How can a small protein grip a mostly greasy surface that has charged groups along its edges? Nonpolar side chains favor burial against partners that fit them, while charges need water or a polar partner. The site here, on a STAS/SEC14 domain-containing protein from Alphaproteobacteria, posed that problem to a nanobody. All the complexes were computer models, so every binding outcome was a prediction and none a measurement.

The target sequence: MSGTIRATVVDRLDLSVFEVSGRAPVDEYVRVIETHFPIHKSKNALWDLTQADLSDLDKSGISRIVDSANVVARYRDAGGRTAIVATRDVERVLLKIYSSLNELQGSTITYRVYDDLDDALAWFEPDYRPMNRMP

The starting nanobody: EVQLVESGGGLVQPGGSLRLSCAASGRLPSDDHVGWFRQAPGQEREFVALIAISKDYIDYSDSAKGRFTISRDNAKNTVYLQMNSLKPEDTGVYFCAAFSVELFRIIYWGQGTQVTVSS

Co-folded model of the target and the binder:
Amino acid sequence: MSGTIRATVVDRLDLSVFEVSGRAPVDEYVRVIETHFPIHKSKNALWDLTQADLSDLDKSGISRIVDSANVVARYRDAGGRTAIVATRDVERVLLKIYSSLNELQGSTITYRVYDDLDDALAWFEPDYRPMNRMP
Amino acid sequence: EVQLVESGGGLVQPGGSLRLSCAASGRLPSDDHVGWFRQAPGQEREFVALIAISKDYIDYSDSAKGRFTISRDNAKNTVYLQMNSLKPEDTGVYFCAAFSVELFRIIYWGQGTQVTVSS
Repeated sequence: MSGTIRATVVDRLDLSVFEVSGRAPVDEYVRVIETHFPIHKSKNALWDLTQADLSDLDKSGISRIVDSANVVARYRDAGGRTAIVATRDVERVLLKIYSSLNELQGSTITYRVYDDLDDALAWFEPDYRPMNRMP
Repeated sequence: EVQLVESGGGLVQPGGSLRLSCAASGRLPSDDHVGWFRQAPGQEREFVALIAISKDYIDYSDSAKGRFTISRDNAKNTVYLQMNSLKPEDTGVYFCAAFSVELFRIIYWGQGTQVTVSS
């Protein structure tokens, strides 16, 4: 059993979308981050965790993911935004804690955690409507 | 192992106030956080407020902002939730929870305390 991460680019929003399904290993998060951003260089990112199983993540794994994000941050424009979407309150609180810790480490990326994909997309485009969202 | 015990729930009229306490039976790791959740019948547990054990970090849900205040007394291993301007929608069982940064999960839940807001 394995989780997957699908990366797509929404050029008009300068946005990379990462859809996580199932229980993706930490190495997969790291691989996707480190291979995607040097090529696509999107200012903005959205992590759709609504179908993700985060039960195997811990501080060590999150730290490796955050370290990878910091390594590739030079490929993103200053003032970049990263939205994280998770539907379960417990997971959202945990993600908020880690986002706060990452910002305390001097990241120039602004992180926000949402409970709804449409609300997250609206952060990148105020006039966003659900029918314009990628399939 | 640490146990969390909530207290301070009860019946209150709309507009009233209650102060909930979450007492921990032992010291939590300094980078851990304590939060409050609530659950109405037939609903999922909903986040209310969060406070870091040793750092200046507090977060509130949209429904709690401006009405609820979370605070801590580390000498007593206790976290408080002051709830003002209570509404019938605030009715539910309030649980406190310990968030482990190390494990990326909630490691302890309290048993809950009932809050009822009605006439």

Numbering runs sequentially along each chain, without an antibody scheme. The target offered a helical face bearing Val90, Val93, Leu94, Ile97 and Tyr98, a neighboring patch around Leu54, Leu57 and Ile62, and charges at Lys59, Asp89 and Lys96. Every swap was made in the nanobody, on the running best.

Step 1 put asparagine in place of Tyr57, which rested on the target's Ser100, and tryptophan in place of the binder's own Ser100, which grazed target Leu94. The variant was far inferior by the score. It had no reliable pose, so lost ring contact and crowding by tryptophan were only possible explanations.

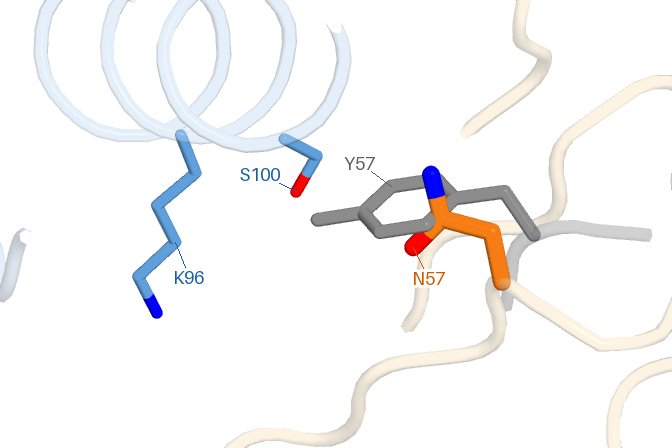
Asparagine in place of Tyr57 near target Lys96 and Ser100, with the old side chain gray, the new one orange and the target blue. In every panel, a dashed line is a polar contact in that particular model; the text follows the consensus of the predictions, so the two can differ.

Step 2 tried threonine in place of Leu103, which brushed target Leu57 and Asp58, and isoleucine in place of Phe104. That ring, in the CDR3 loop, nestled among target Leu54, Leu57, Asp58, Ile62, Leu94, Leu95 and Tyr98. The pair underperformed in silico. Its placement was uncertain, but isoleucine may have filled that pocket poorly.

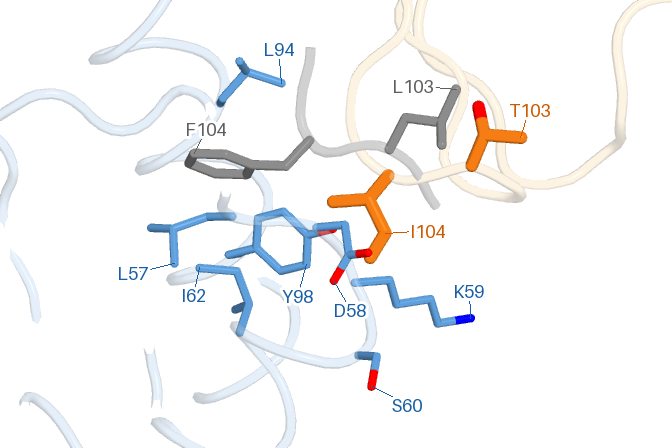
Isoleucine in place of Phe104 and threonine in place of Leu103, overlaid on the earlier pose near target Leu57, Ile62 and Tyr98.

Step 3 brought phenylalanine in place of Tyr57, the neighbor of target Ser100, and serine in place of Ile106, which lay against target Val90. These swaps were predicted to weaken binding. No dependable complex emerged, and either the missing hydroxyl or the polar group beside Val90 could have mattered.

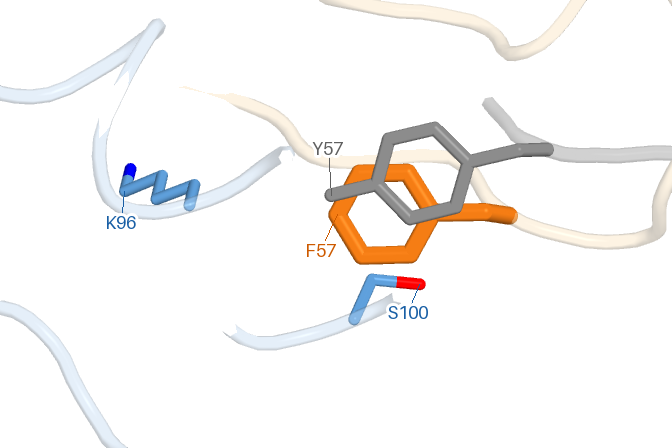
Phenylalanine in place of Tyr57, beside target Lys96 and Ser100.

In step 4 came phenylalanine in place of Leu50, which touched target Val93 and Ile97, and aspartate in place of Glu102, which leaned on target Lys59 and hydrogen-bonded to it backbone to backbone. The result was less likely to bind, by the model. With the pose unresolved, crowding at position 50 remained a guess.

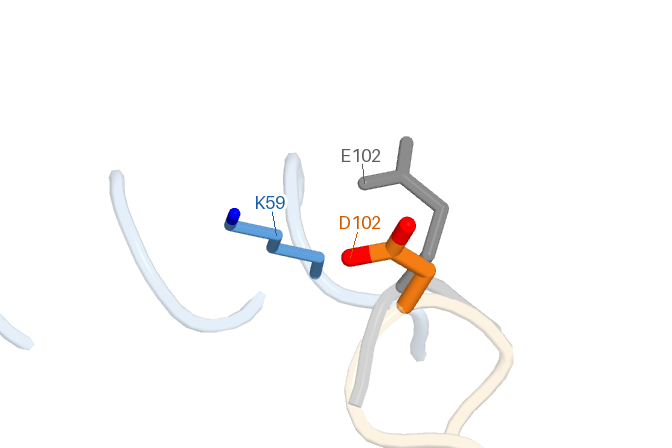
Aspartate in place of Glu102, beside target Lys59.

Step 5 used arginine in place of Phe99, which covered target Val93, Leu94 and Ile97, and glutamine in place of Glu102, the partner of target Lys59. It underperformed badly in silico and had no trustworthy pose. Burying a charge against that nonpolar face was the likelier cost.

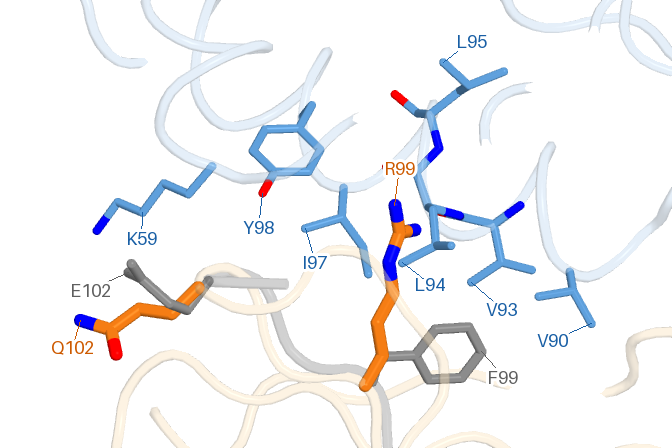
Arginine in place of Phe99 and glutamine in place of Glu102, overlaid on the earlier pose near target Lys59, Val93, Leu94 and Ile97.

Step 6 combined tyrosine in place of His33, glutamine in place of Glu102, alanine in place of Ile106 and glutamate in place of Ile107. The first three had touched target Ile97, Lys59 and Val90 respectively, while Ile107 had no lasting contact. The variant was superior by the score and became the running best. Tyr33 and Gln102 kept their predecessors' contacts, Ala106 only skimmed Val90, and Glu107 stayed free. Binder Phe37 gained target Val93, but binder Asp31 lost its salt bridge to Lys59 and Phe104 lost target Leu95. Tyrosine may have covered Ile97 better, though the contacts did not explain the gain.

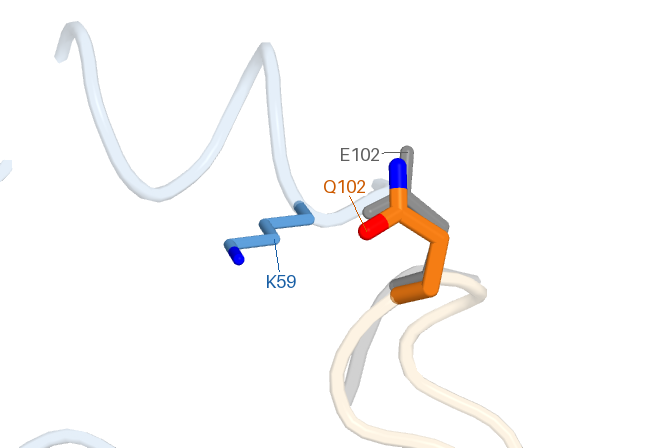
Glutamine in place of Glu102, beside target Lys59.

Step 7 introduced asparagine in place of Asp31, arginine in place of Lys55, methionine in place of Tyr57 and histidine in place of Phe104. The first two had grazed target Lys59 and Leu101 respectively, Tyr57 had met target Ser100, and Phe104 had filled its pocket. Binding was predicted to weaken sharply. The pose was uncertain, but a polar ring among leucines was a plausible cause.

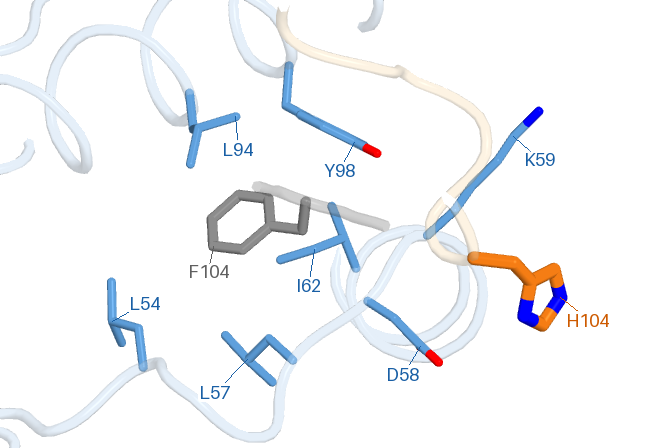
Histidine in place of Phe104, overlaid on the earlier pose near target Leu54, Leu57, Ile62 and Leu94.

Step 8 set serine in place of Asp31, serine in place of Phe99, isoleucine in place of Leu103 and valine in place of Arg105. Asp31 had brushed target Lys59, and Leu103 target Leu57 and Asp58. Phe99 had covered target Val90, Val93 and Leu94, and Arg105 had hydrogen-bonded to the backbone of target Ser55 and Leu57. This variant was far less likely to bind, by the model, and could not be placed reliably. Losing nonpolar cover and hydrogen bonds together may have been too costly.

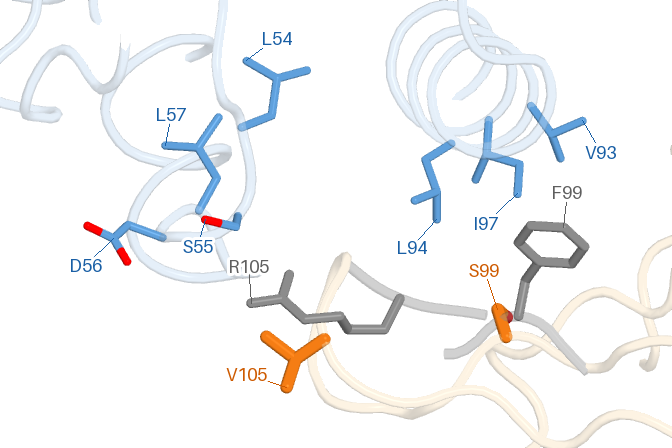
Serine in place of Phe99 and valine in place of Arg105, overlaid on the earlier pose near target Ser55, Leu57, Val93 and Leu94.

Step 9 paired isoleucine in place of Tyr33, which sat on target Ile97, with methionine in place of binder Ser100, which skimmed target Leu94. The pair was far inferior by the score, with no settled pose. As in step 1, position 100 may have lacked room for a large side chain.

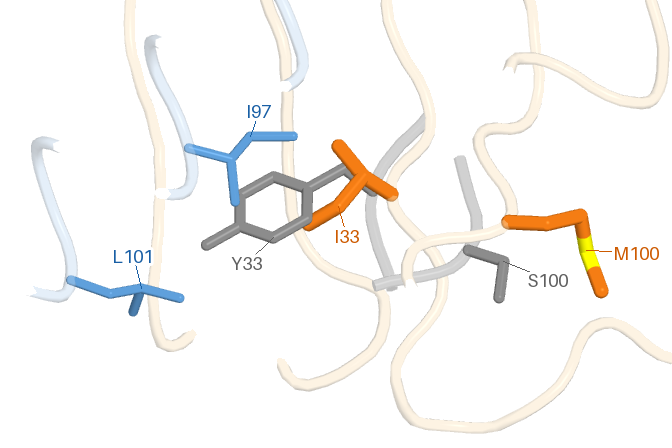
Isoleucine in place of Tyr33 and methionine in place of Ser100, near target Ile97 and Leu101.

Step 10 tried glycine in place of Ser54, which had no stable contact, and leucine in place of Phe99, which covered target Val90, Val93 and Leu94. It outperformed the running best by a wide margin in silico and replaced it. Gly54 stayed clear of the target, and Leu99 packed only on Val93. Binder Arg45 formed a salt bridge with target Asp89 as Phe47 let go of it, Phe104 regained Leu95, and Ala106 settled on Val90. Arg105 lost its bond to target Ser55. The smaller leucine perhaps let the nanobody reseat, although glycine's flexibility could also have contributed.

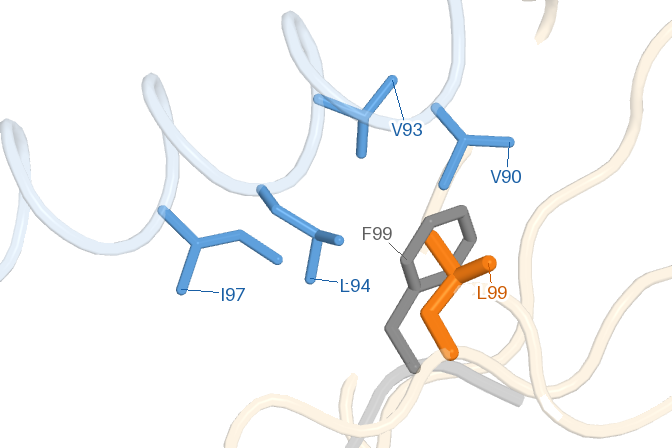
Leucine in place of Phe99, beside target Val90, Val93, Leu94 and Ile97.

Step 11 put proline in place of Leu50, which touched target Val93 and Ile97, and tyrosine in place of Val101, which packed on target Tyr98 and held it through a backbone hydrogen bond. The swaps were predicted to strengthen binding and were carried forward. Pro50 kept only Val93, and Leu99 loosened from it. Tyr101 preserved the hydrogen bond and spread across target Lys59, Ile97, Tyr98 and Leu101, so its broad ring probably supplied useful cover.

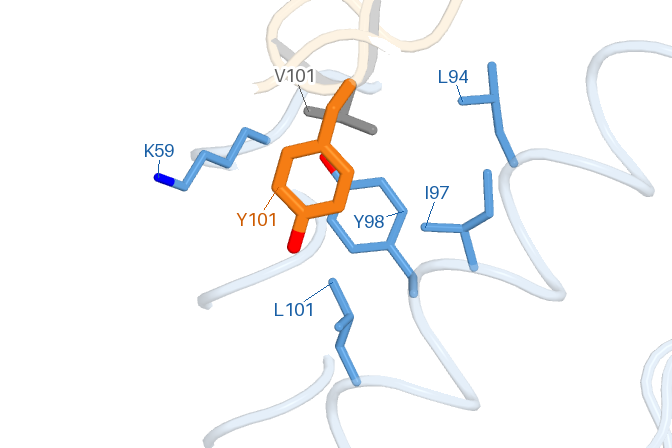
Tyrosine in place of Val101, among target Lys59, Ile97, Tyr98 and Leu101.

Step 12 made leucine in place of Tyr57, valine in place of Leu99, asparagine in place of Tyr101 and glutamate in place of Ala106. Tyr57 by then rested on target Ile97, Leu99 grazed target Val90, Val93 and Leu94, Tyr101 spanned its patch around Tyr98, and Ala106 met Val90. The variant underperformed severely in silico. No pose was dependable, but polar groups facing nonpolar surface were likely liabilities.

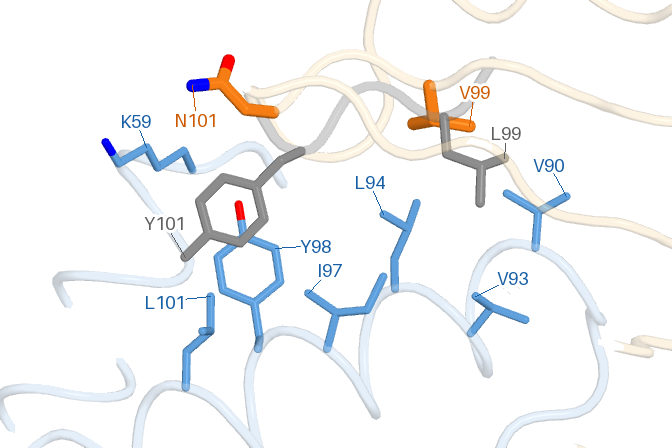
Asparagine in place of Tyr101 and valine in place of Leu99, overlaid on the earlier pose near target Val93, Ile97 and Tyr98.

Step 13 used alanine in place of Leu99, which lightly touched the target helix, and tryptophan in place of Phe104, whose pocket now included target Glu91. The result was much less likely to bind, by the model, and its pose was unclear. Tryptophan may have overfilled the pocket, or alanine left a gap.

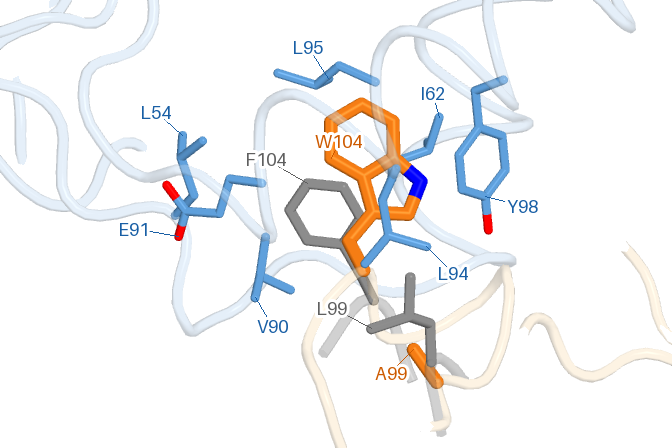
Tryptophan in place of Phe104 and alanine in place of Leu99, overlaid on the earlier pose near target Leu54, Ile62, Leu94 and Leu95.

Step 14 combined valine in place of Tyr57, serine in place of Tyr101, leucine in place of Phe104 and tyrosine in place of Arg105. The three original rings had met target Ile97, the Tyr98 patch and the pocket respectively, while Arg105 had brushed target Val90 and Leu94. Binding was predicted to weaken greatly. No firm pose emerged, and removing those rings probably sacrificed too much packing.

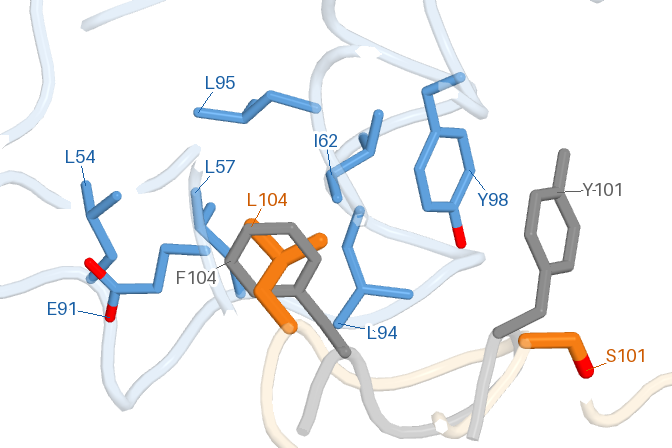
Leucine in place of Phe104 and serine in place of Tyr101, overlaid on the earlier pose near target Leu57, Ile62 and Tyr98.

Step 15 returned to valine in place of Tyr101, which spanned the target's Tyr98 patch, and glutamate in place of Gln102, which bonded to the backbone of target Lys59. The pair was inferior by the score. Both backbone hydrogen bonds survived and Glu102 packed on Lys59, but Val101 reached only Tyr98. That supported the value of tyrosine's reach without isolating it.

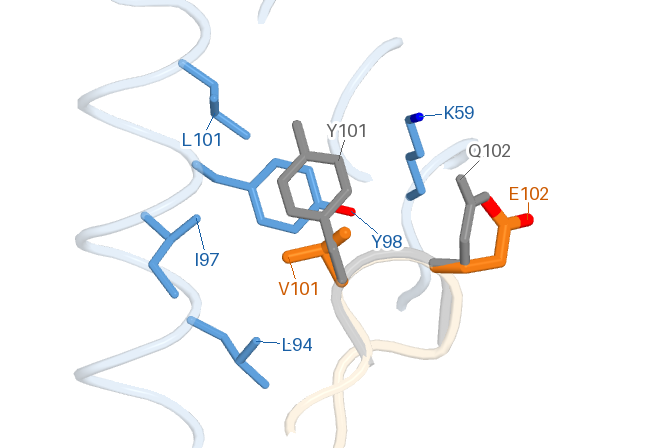
Valine in place of Tyr101 and glutamate in place of Gln102, near target Lys59, Ile97, Tyr98 and Leu101.

Step 16 brought threonine in place of binder Asp59, which formed a salt bridge with target Lys96, and threonine in place of Leu99, which skimmed target Val90, Val93 and Leu94. It underperformed heavily in silico, without a reliable pose. Losing the charge pair or adding polarity at position 99 could each have hurt.

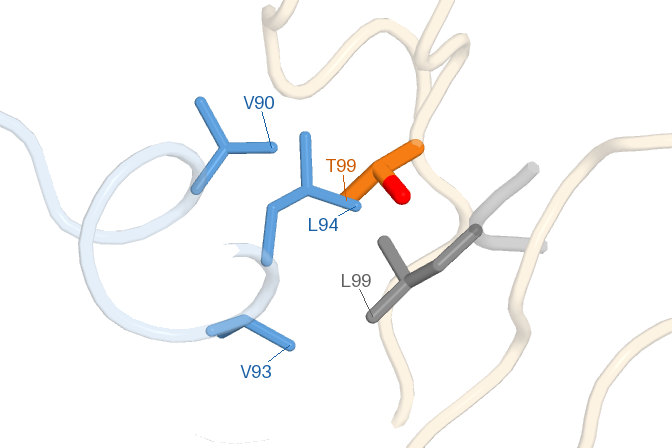
Threonine in place of Leu99, beside target Val90, Val93 and Leu94.

Step 17 tried isoleucine in place of Leu99, which grazed that same helix, and valine in place of Leu103, which brushed target Leu57 and Asp58. The variant was far inferior by the score. Ile99 packed on target Leu94, Val103 kept the light contacts, and binder Phe47 gained target Lys96. Contacts did not account for the drop, though branching close to the backbone may have strained the loop.

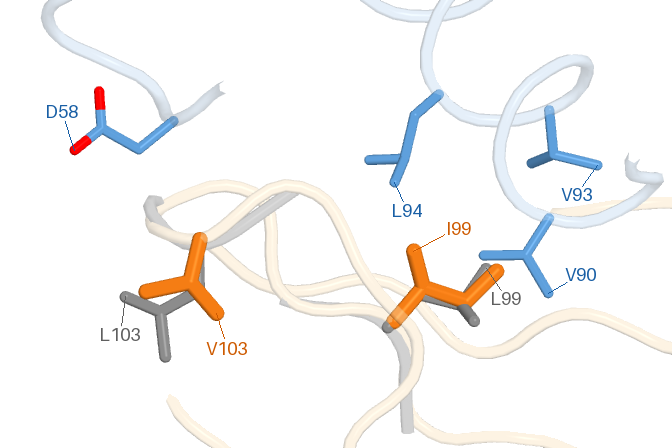
Isoleucine in place of Leu99 and valine in place of Leu103, near target Asp58, Val93 and Leu94.

Step 18 set leucine in place of Tyr33, isoleucine in place of Lys55, glutamate in place of Tyr57 and methionine in place of Tyr101. Tyr33 and Tyr57 had rested on target Ile97, Lys55 had grazed target Leu101, and Tyr101 had spanned the Tyr98 patch. The result was less likely to bind, by the model. Leu33 kept Ile97, but Ile55 and Glu57 held nothing steadily. Met101 bonded to Tyr98 and packed on it, Leu94 and Ile97, missing Lys59 and Leu101. New contacts, including a salt bridge from binder Asp31 to target Lys59, apparently did not offset looser packing on Val93 and the lost bridge to Lys96.

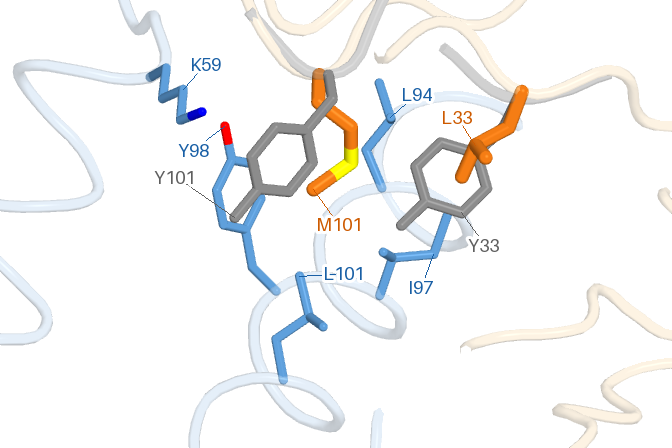
Methionine in place of Tyr101 and leucine in place of Tyr33, near target Lys59, Ile97, Tyr98 and Leu101.

The overall best was the design from step 11, carrying Tyr33, Pro50, Gly54, Leu99, Tyr101, Gln102, Ala106 and Glu107. It was far superior to the start by the score, and its interface was modeled with confidence.

The final nanobody: EVQLVESGGGLVQPGGSLRLSCAASGRLPSDDYVGWFRQAPGQEREFVAPIAIGKDYIDYSDSAKGRFTISRDNAKNTVYLQMNSLKPEDTGVYFCAALSYQLFRAEYWGQGTQVTVSS

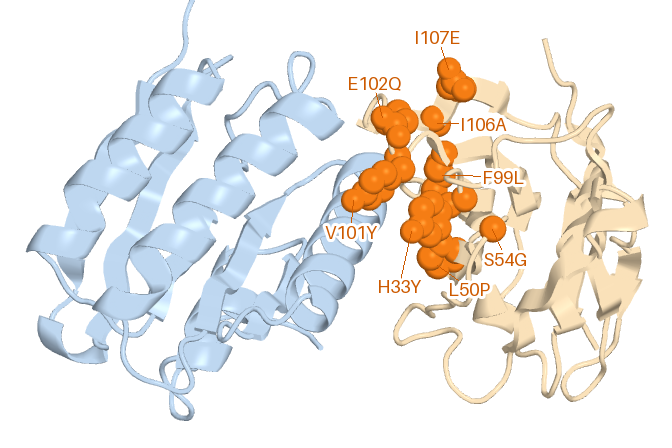
The whole final complex, with the target pale blue, the binder pale orange and side chains that differ from the start as orange spheres.

Although no swap was tested alone, the predictions favored a nonpolar core built around two binder rings: Phe104 in the pocket lined by target Leu54, Leu57, Ile62, Leu94 and Leu95, and Tyr101 across target Lys59, Ile97, Tyr98 and Leu101. Binder Tyr33 and Tyr57 covered target Ile97, while Phe37, Phe47, Pro50, Ala106 and Trp109 shared the surface around target Val90 and Val93. At the rim, the favored design paired binder Arg45 with target Asp89 and binder Asp59 with target Lys96, and kept backbone hydrogen bonds from positions 101 and 102. Position 99 did best with leucine, despite its light contact. The predictions argued against replacing Phe104, Tyr101 or Tyr57, enlarging binder Ser100, or putting a tiny, polar or beta-branched side chain at position 99.